# Mutations in a minibinder against a lipocalin-like protein

The target was a lipocalin-like domain-containing protein from Flavobacteriaceae.

Target sequence: MKKLLLLLTISLTMSCNDSKYAEAIVGEWECVSWIDTASSKEKCNNNAYFSFKKDMTYTSKVGAQETNGIYKIVDGVLYSTPKDKLEIAVEINTLNADTLSFTMSRSGNEEILTLIKKK

Starting binder sequence: SEEEIRRRLEQLSPEELARLFEEFLREAGEYIWFTPKEDKIITEAKEVLAREGAEKLSEEQREIMRKYLVPYLALQ

Predicted structure:
């Protein structure tokens, strides 16, 4: 009897807005533009690659740095937590079948990262 | 737990909270990203701390500090 309570309750407090992002972000993405908006400097030459899995894990490679961790999407914001590191937050500007774009900022300096879906 | 950490952060004085947040920024500010909206709030909070003192931080500014401190302290 008490064992049936363990089955339970998929406690799903989900933001309705995030279901379209959660489905669409799954896959592999390559950098096509990474702009520091203050200087207009392009940073994509560092080989940025991201892979988001359905199980809410991700991997990324930016230059020589490889990272893996967990992610979630809440109200149009991608939160990612690299293993044993701090959570970061980026605003999703665009996410459709072909294009994923983030805006992020620190110390007053805004950057825009645009990726395309790898085929 | 992150719930326990958040509760403890809510008990801190503004000065204690700001001191922890400045530590967080010193340790993590070179590799952490914020949304543009939140970074603006953080930038304004740094101006408040520099010119007016921690007791003048708004509730919005303190809430953003707690939001980012929770995962930081959970790693400690």
């Amino acid at each position: 009897m008490k064992k049936l309570l363990l089955l339970l309750t998929i406690s799903l407090t989900m933001s309705c807005n995030d279901s379209k992002y959660a489905e669409a972000i799954v896959g592999e993405w390559e950098c096509v533009s990474w702009i520091d908006t203050a200087s207009s400097k392009e940073k994509c030459n560092n080989n940025a690659y991201f892979s988001f899995k359905k199980d809410m894990t991700y991997t990324s490679k930016v230059g020589a740095q490889e990272t893996n961790g967990i992610y979630k999407i809440v109200d149009g914001v991608l939160y990612s937590t690299p293993k044993d590191k701090l959570e970061i937050a980026v605003e999703i500007n665009t996410l459709n079948a072909d294009t994923l774009s983030f805006t992020m900022s620190r110390s007053g300096n805004e950057e825009i990262l645009t990726l395309i879906k790898k085929k | 737990s992150e719930e326990e950490i958040r509760r403890r952060l809510e008990q801190l004085s503004p000065e204690e909270l700001a001191r922890l947040f400045e530590e967080f920024l010193r340790e993590a500010g070179e590799y952490i990203w914020f949304t543009p909206k939140e970074d603006k709030i953080i930038t304004e909070a740094k101006e408040v701390l520099a010119r007016e003192g921690a007791e003048k931080l708004s509730e919005e500014q303190r809430e953003i500090m707690r939001k980012y401190l929770v995962p930081y302290l959970a790693l400690q």

All structures and outcomes described here were predicted by computation, and none was measured.

1. The first design carried A28V, which seemed not to matter for predicted binding. In the binder's second helix, alanine had only grazed target L86, while the larger valine rested against it. The added nonpolar contact brought no evident benefit, so the starting binder remained the reference, the best design so far.

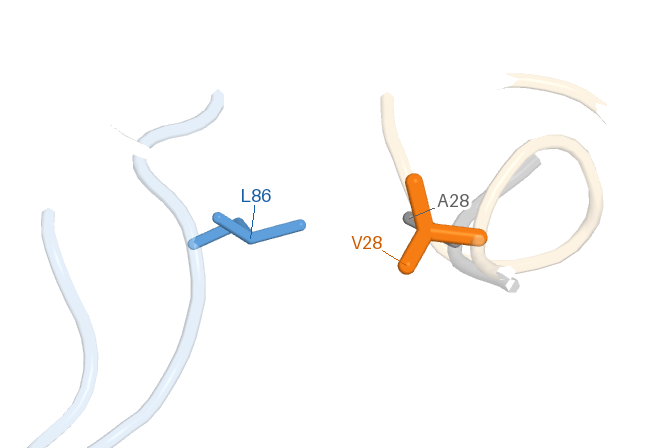
Binder mutation A28V beside target L86, with the old side chain gray, the new one orange and the target blue. Dashes in these pictures mark polar contacts in a single prediction; the discussion ignores those that don't recur across predictions.

2. With I32L and T43V made together, recognition of the target was predicted to improve. In the binder's loop, residue 32 shifted its packing from target I88 to L86 and gained a backbone hydrogen bond to target R106. In the third helix, threonine had skimmed target S107 and G108, whereas valine, with a methyl in place of the hydroxyl, settled against S107. Either mutation could have been responsible, and both entered the reference.

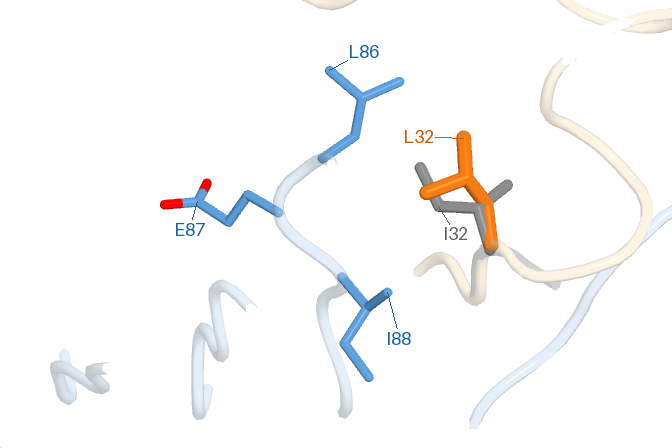
Binder mutation I32L with target L86, E87 and I88.

3. Next came the binder carrying W33D, which fell far below the reference in modelled binding. This loop tryptophan had lain against target I88, M104, S105, R106 and E111, its backbone hydrogen-bonded to that of target A89. With aspartate, the binder could not be placed reliably on the target. A small, charged side chain probably could not replace the broad ring, and W33 stayed.

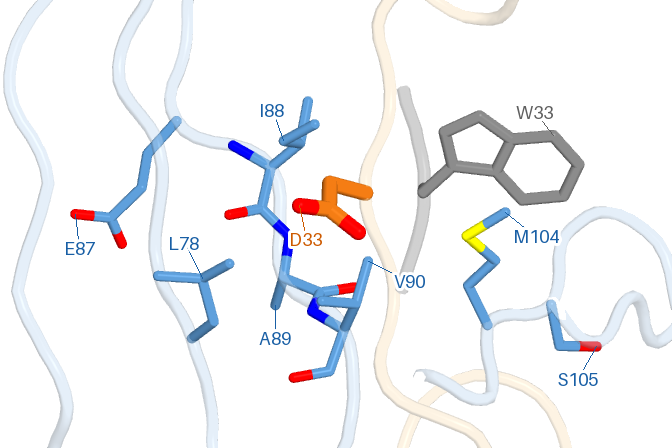
W33D laid onto the earlier design's pose, with target I88, A89, V90, M104 and S105 among the residues drawn.

4. The pair L32I and P71M appeared to make little difference to computed binding. Isoleucine this time kept leucine's contacts with target L86 and R106. In the fourth helix, proline had scarcely reached target L86, while methionine lay against E87. This hinted that either branched side chain could serve at position 32, although opposing effects might have cancelled. Neither mutation was kept.

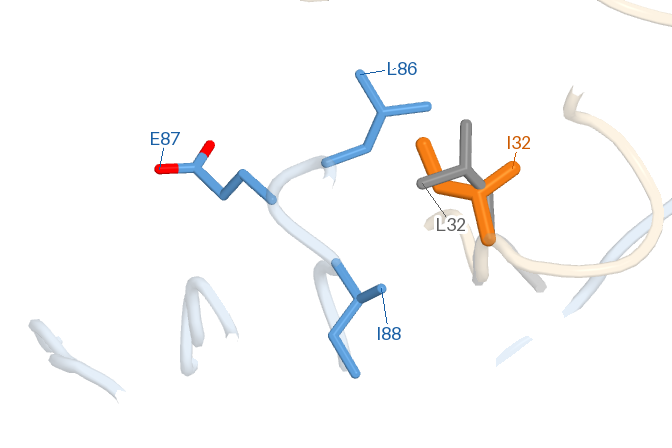
Binder mutation L32I with target L86, E87 and I88.

5. Were D39Q made, recognition was expected to deteriorate sharply. From the third helix, aspartate had nestled against target S105 and R106, hydrogen-bonding to S105 and to the backbone of R106, S107 and G108. Glutamine left no dependable bound arrangement. A short carboxylate is well suited to accepting hydrogen bonds from a turn's backbone, which a longer, neutral amide presumably did less well. D39 was retained.

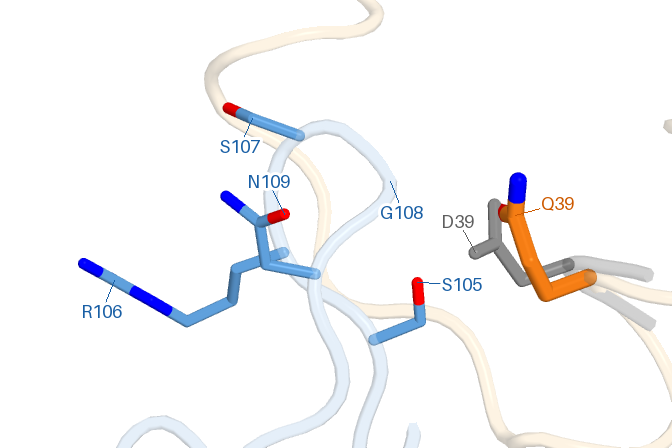
Binder mutation D39Q with target S105, R106, S107, G108 and N109.

6. The design bearing P36D greatly underperformed the reference in predicted binding. Proline, at the start of the third helix, had rested on target T103, and with aspartate the binder's placement became uncertain. Target E91 and E110 lay nearby, so repulsion between negative charges was a plausible cause. The mutation was dropped.

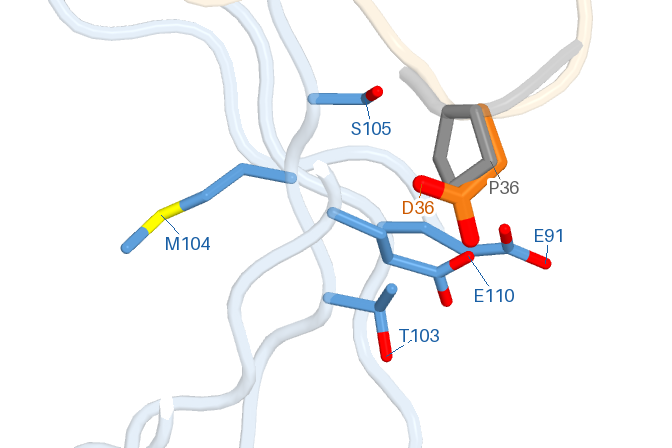
P36D laid onto the earlier design's pose, with target E91, T103, M104, S105 and E110.

7. At the same position, P36K seemed to help modelled binding. In place of proline's contact with target T103, lysine lay along target E110, formed a salt bridge with it, and made a backbone hydrogen bond to target E91. Binder W33 also gained contact with target V90, although binder D39 lost its hydrogen bonds to target S105 and the R106 backbone. A positive charge probably suited this acidic patch, and K36 joined the reference.

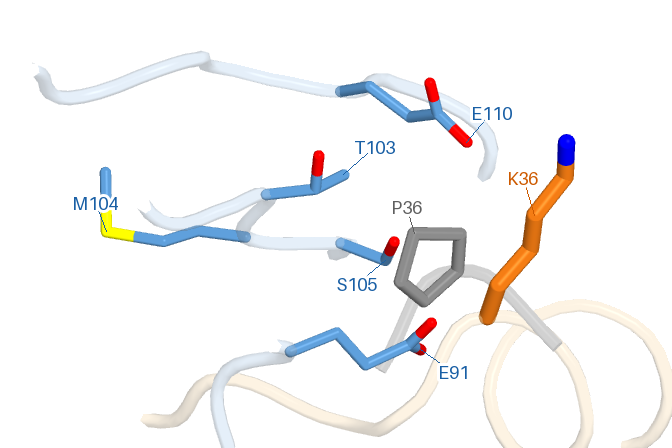
Binder mutation P36K with target E91, T103, M104, S105 and E110.

8. With A28L and K36E introduced together, recognition was predicted to become far worse. No trustworthy complex emerged, so the new contacts were unknown. Glutamate could not form lysine's salt bridge with target E110 and would likely repel it, in keeping with P36D, but the bulkier leucine might also have contributed. Both mutations were discarded.

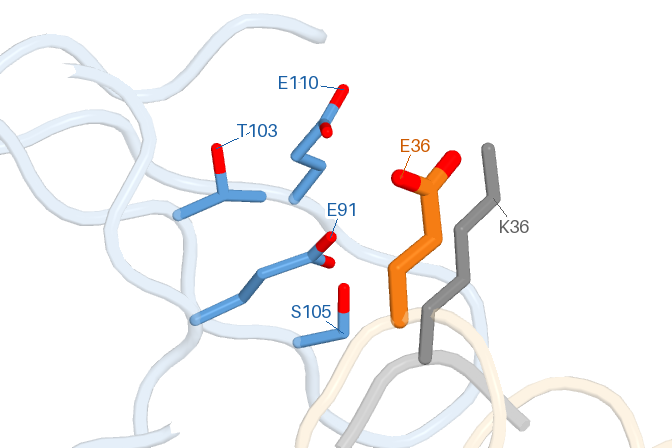
Binder mutation K36E with target E91, T103, S105 and E110.

9. The binder carrying F34H and Y72H roughly matched the reference in computed binding. Loop residue 34 kept its backbone hydrogen bond to the backbone of target S105, and residue 72, in the fourth helix, still leaned on target L86. Elsewhere, backbone bonding to target R106 passed from binder E30 and L32 to Y31. Binder F24 and L32 picked up target L86 and I88 respectively, while binder K36 lost its packing against target E110. Histidine's flat ring was apparently an adequate substitute, but the reference stood.

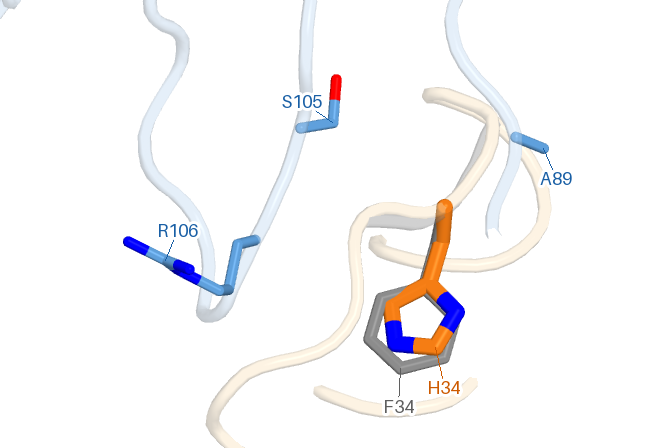
Binder mutation F34H with target A89, S105 and R106.

10. Together, Y31N and V43A seemed to hurt predicted binding badly. Residue 31, in the second helix, only brushed target I88 and R106 before and after, while alanine gave up valine's steady contact with target S107. Binder D39 regained its hydrogen bonds to target S105 and the R106 backbone, without rescuing the design. The lost packing was a possible cause, though a structural role for the tyrosine could not be excluded. Neither mutation went forward.

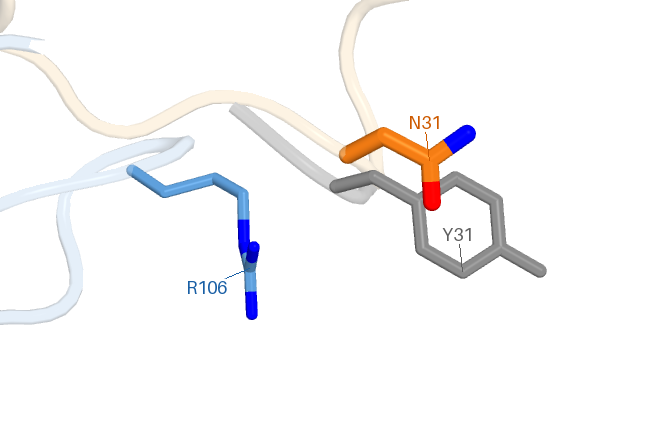
Binder mutation Y31N with target R106.

11. Were W33Y made, recognition was expected to continue essentially unaltered. Tyrosine preserved tryptophan's packing against target I88, V90, M104, S105, R106 and E111 and its backbone pairing with A89, and it added hydrogen bonds to R106 and E111. These brought no clear gain, suggesting that aromatic coverage mattered more than extra polar contacts. The reference kept W33.

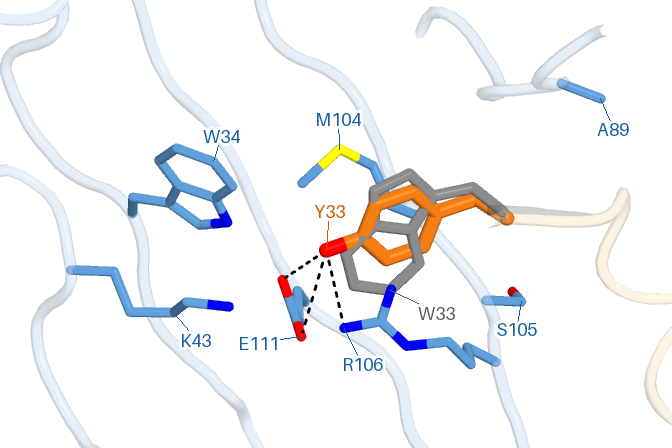
Binder mutation W33Y with target W34, K43, A89, M104, S105, R106 and E111.

12. The design with L32E trailed far behind the reference in modelled binding. Glutamate lay against target I88, abandoning leucine's contact with target L86 and its backbone hydrogen bond to R106. Binder W33 lost target V90, and binder K36 lost its backbone bond to target E91. New contacts from binder F24, F34 and D39, to target L86, R106 and S105 respectively, did not compensate. A charge was probably costly on this nonpolar patch, and L32 stayed.

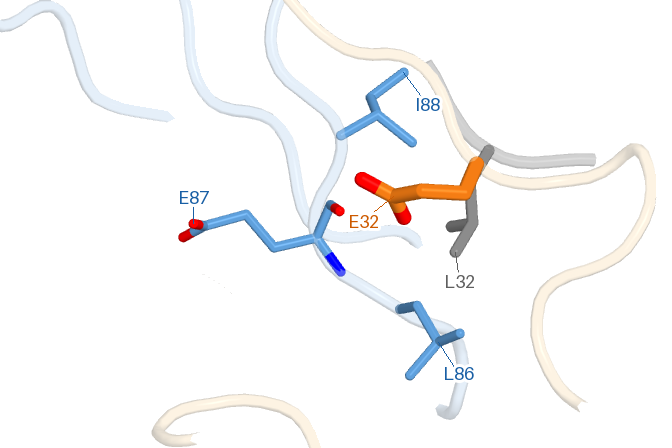
Binder mutation L32E with target L86, E87 and I88.

13. The combination of W33L and T35H appeared very harmful to computed binding. Tryptophan had spanned the target strands around I88 and M104, and threonine had touched target V77 and E91, but the mutant had no well-defined position on the target. Since tyrosine had been tolerated at position 33 and aspartate had not, losing the aromatic ring was a reasonable explanation, although histidine might have added crowding. Both mutations were set aside.

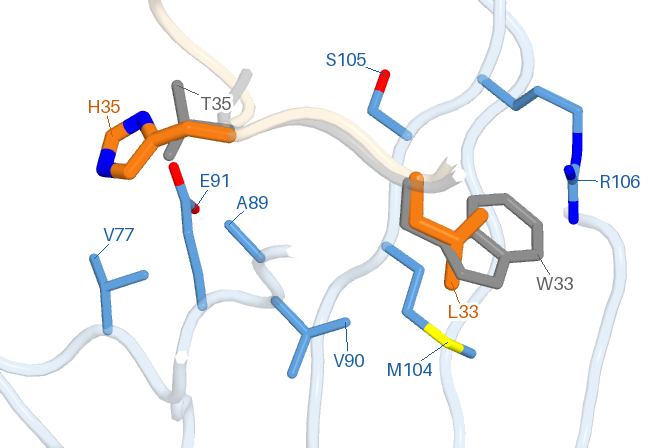
Binder mutations W33L and T35H with target V77, A89, V90, E91, M104, S105 and R106.

14. With T35P in place, recognition was predicted to improve. Proline traded threonine's contacts with target V77 and E91 for packing against A89. Neighbouring binder K36 no longer lay along target E110 but kept the salt bridge. The contacts alone did not explain the gain; proline restricts the backbone and may have steadied the loop in its bound shape. This design became the reference.

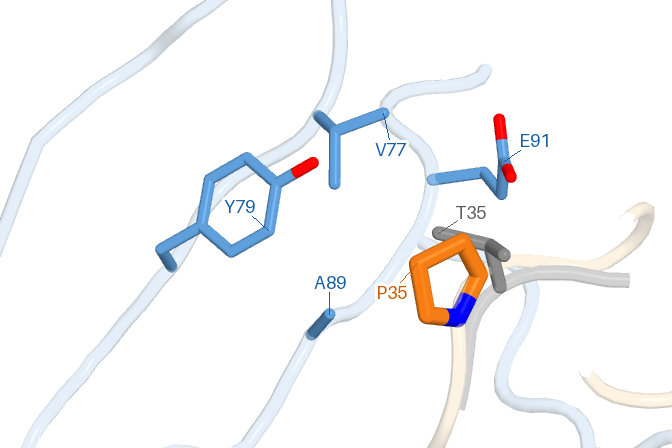
Binder mutation T35P with target V77, Y79, A89 and E91.

15. The binder bearing K36R and Y72S underperformed the reference by a wide margin in predicted binding. Arginine kept lysine's backbone hydrogen bond to target E91 and salt bridge with E110, and added a salt bridge with E91. Serine hardly reached target L86, on which tyrosine had rested. Uncovering that leucine seemed the likelier cause, but neither mutation was tested alone, and neither was kept.

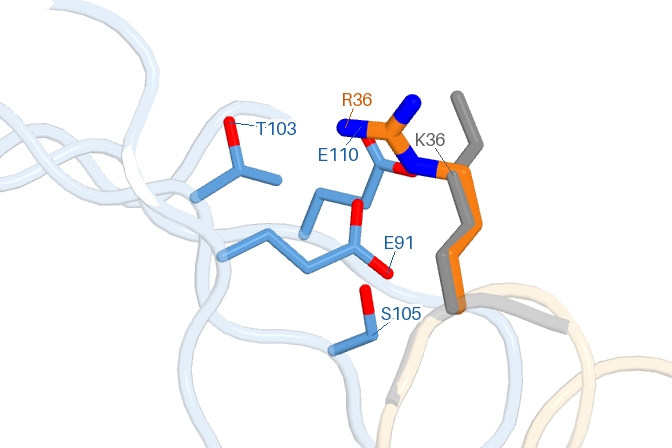
Binder mutation K36R with target E91, T103, S105 and E110.

16. The mutation P71V seemed to hurt modelled binding. Proline by now sat against target L86, as did the valine replacing it, and binder F24 gained contact there too. The contacts therefore offered no explanation, although proline may have given the fourth helix a favorable local shape. P71 remained.

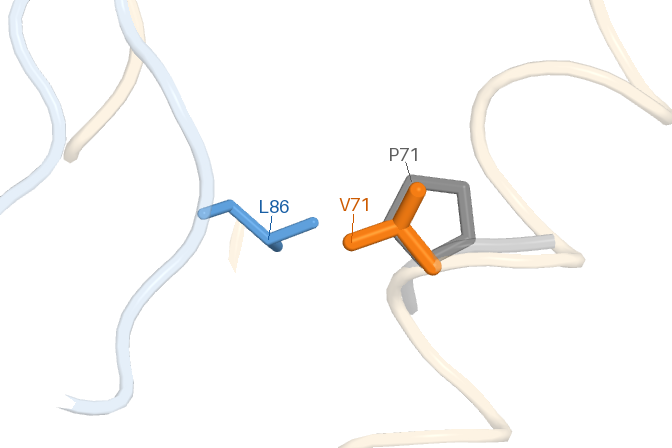
Binder mutation P71V with target L86.

17. Were Y72M made, recognition was expected to deteriorate. Both tyrosine and methionine lay against target L86, so no lost contact accounted for the decline. Taken with the designs containing histidine and serine here, the result suggested that a flat ring covered this leucine better than a flexible or small side chain. Y72 was retained.

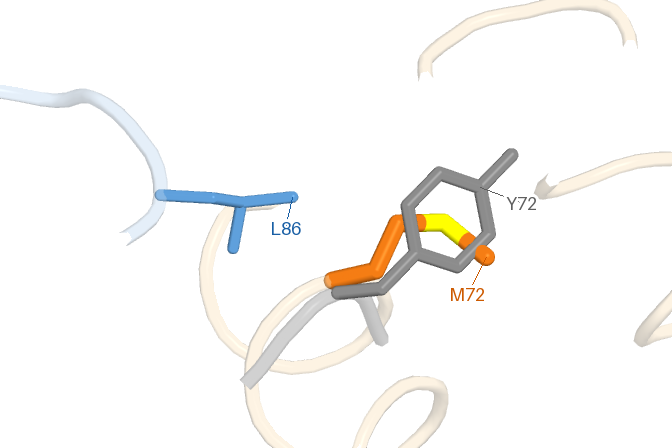
Binder mutation Y72M with target L86.

The best overall was design 14, which carried I32L, T35P, P36K and T43V. Its predicted binding was far better than that of the starting binder, and its interface was modelled with confidence.

Final binder sequence: SEEEIRRRLEQLSPEELARLFEEFLREAGEYLWFPKKEDKIIVEAKEVLAREGAEKLSEEQREIMRKYLVPYLALQ

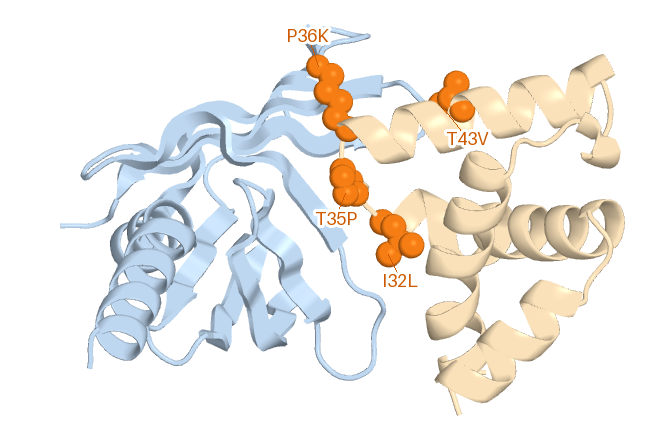
The whole final complex, with the target pale blue, the binder pale orange and the side chains that differ from the start as orange spheres.

For this target, the predictions favored a binder loop whose backbone paired with target A89 and S105, through positions 33 and 34. Position 33 called for an aromatic side chain, tryptophan or tyrosine, lying across the target's strands, while position 34 accepted phenylalanine or histidine. On either side, the models preferred leucine or isoleucine at 32, near target L86 and I88, and proline at 35, against target A89.

In the binder's helices, they favored a positive residue at 36 facing target E91 and E110, with lysine the best supported, and aspartate at 39 for the backbone of target S107 and G108. Valine at 43 appeared useful against target S107, though it was only assessed in paired mutations. Around target L86, the preferred arrangement was proline at 71 and a ring at 72, alongside binder L75, which was never varied.

The predictions argued against acidic residues at binder positions 32, 33 and 36, against glutamine at 39, and against removing the ring at 33 or 72. Extra contacts alone, such as those of valine at 28 or tyrosine at 33, were not enough to improve predicted binding.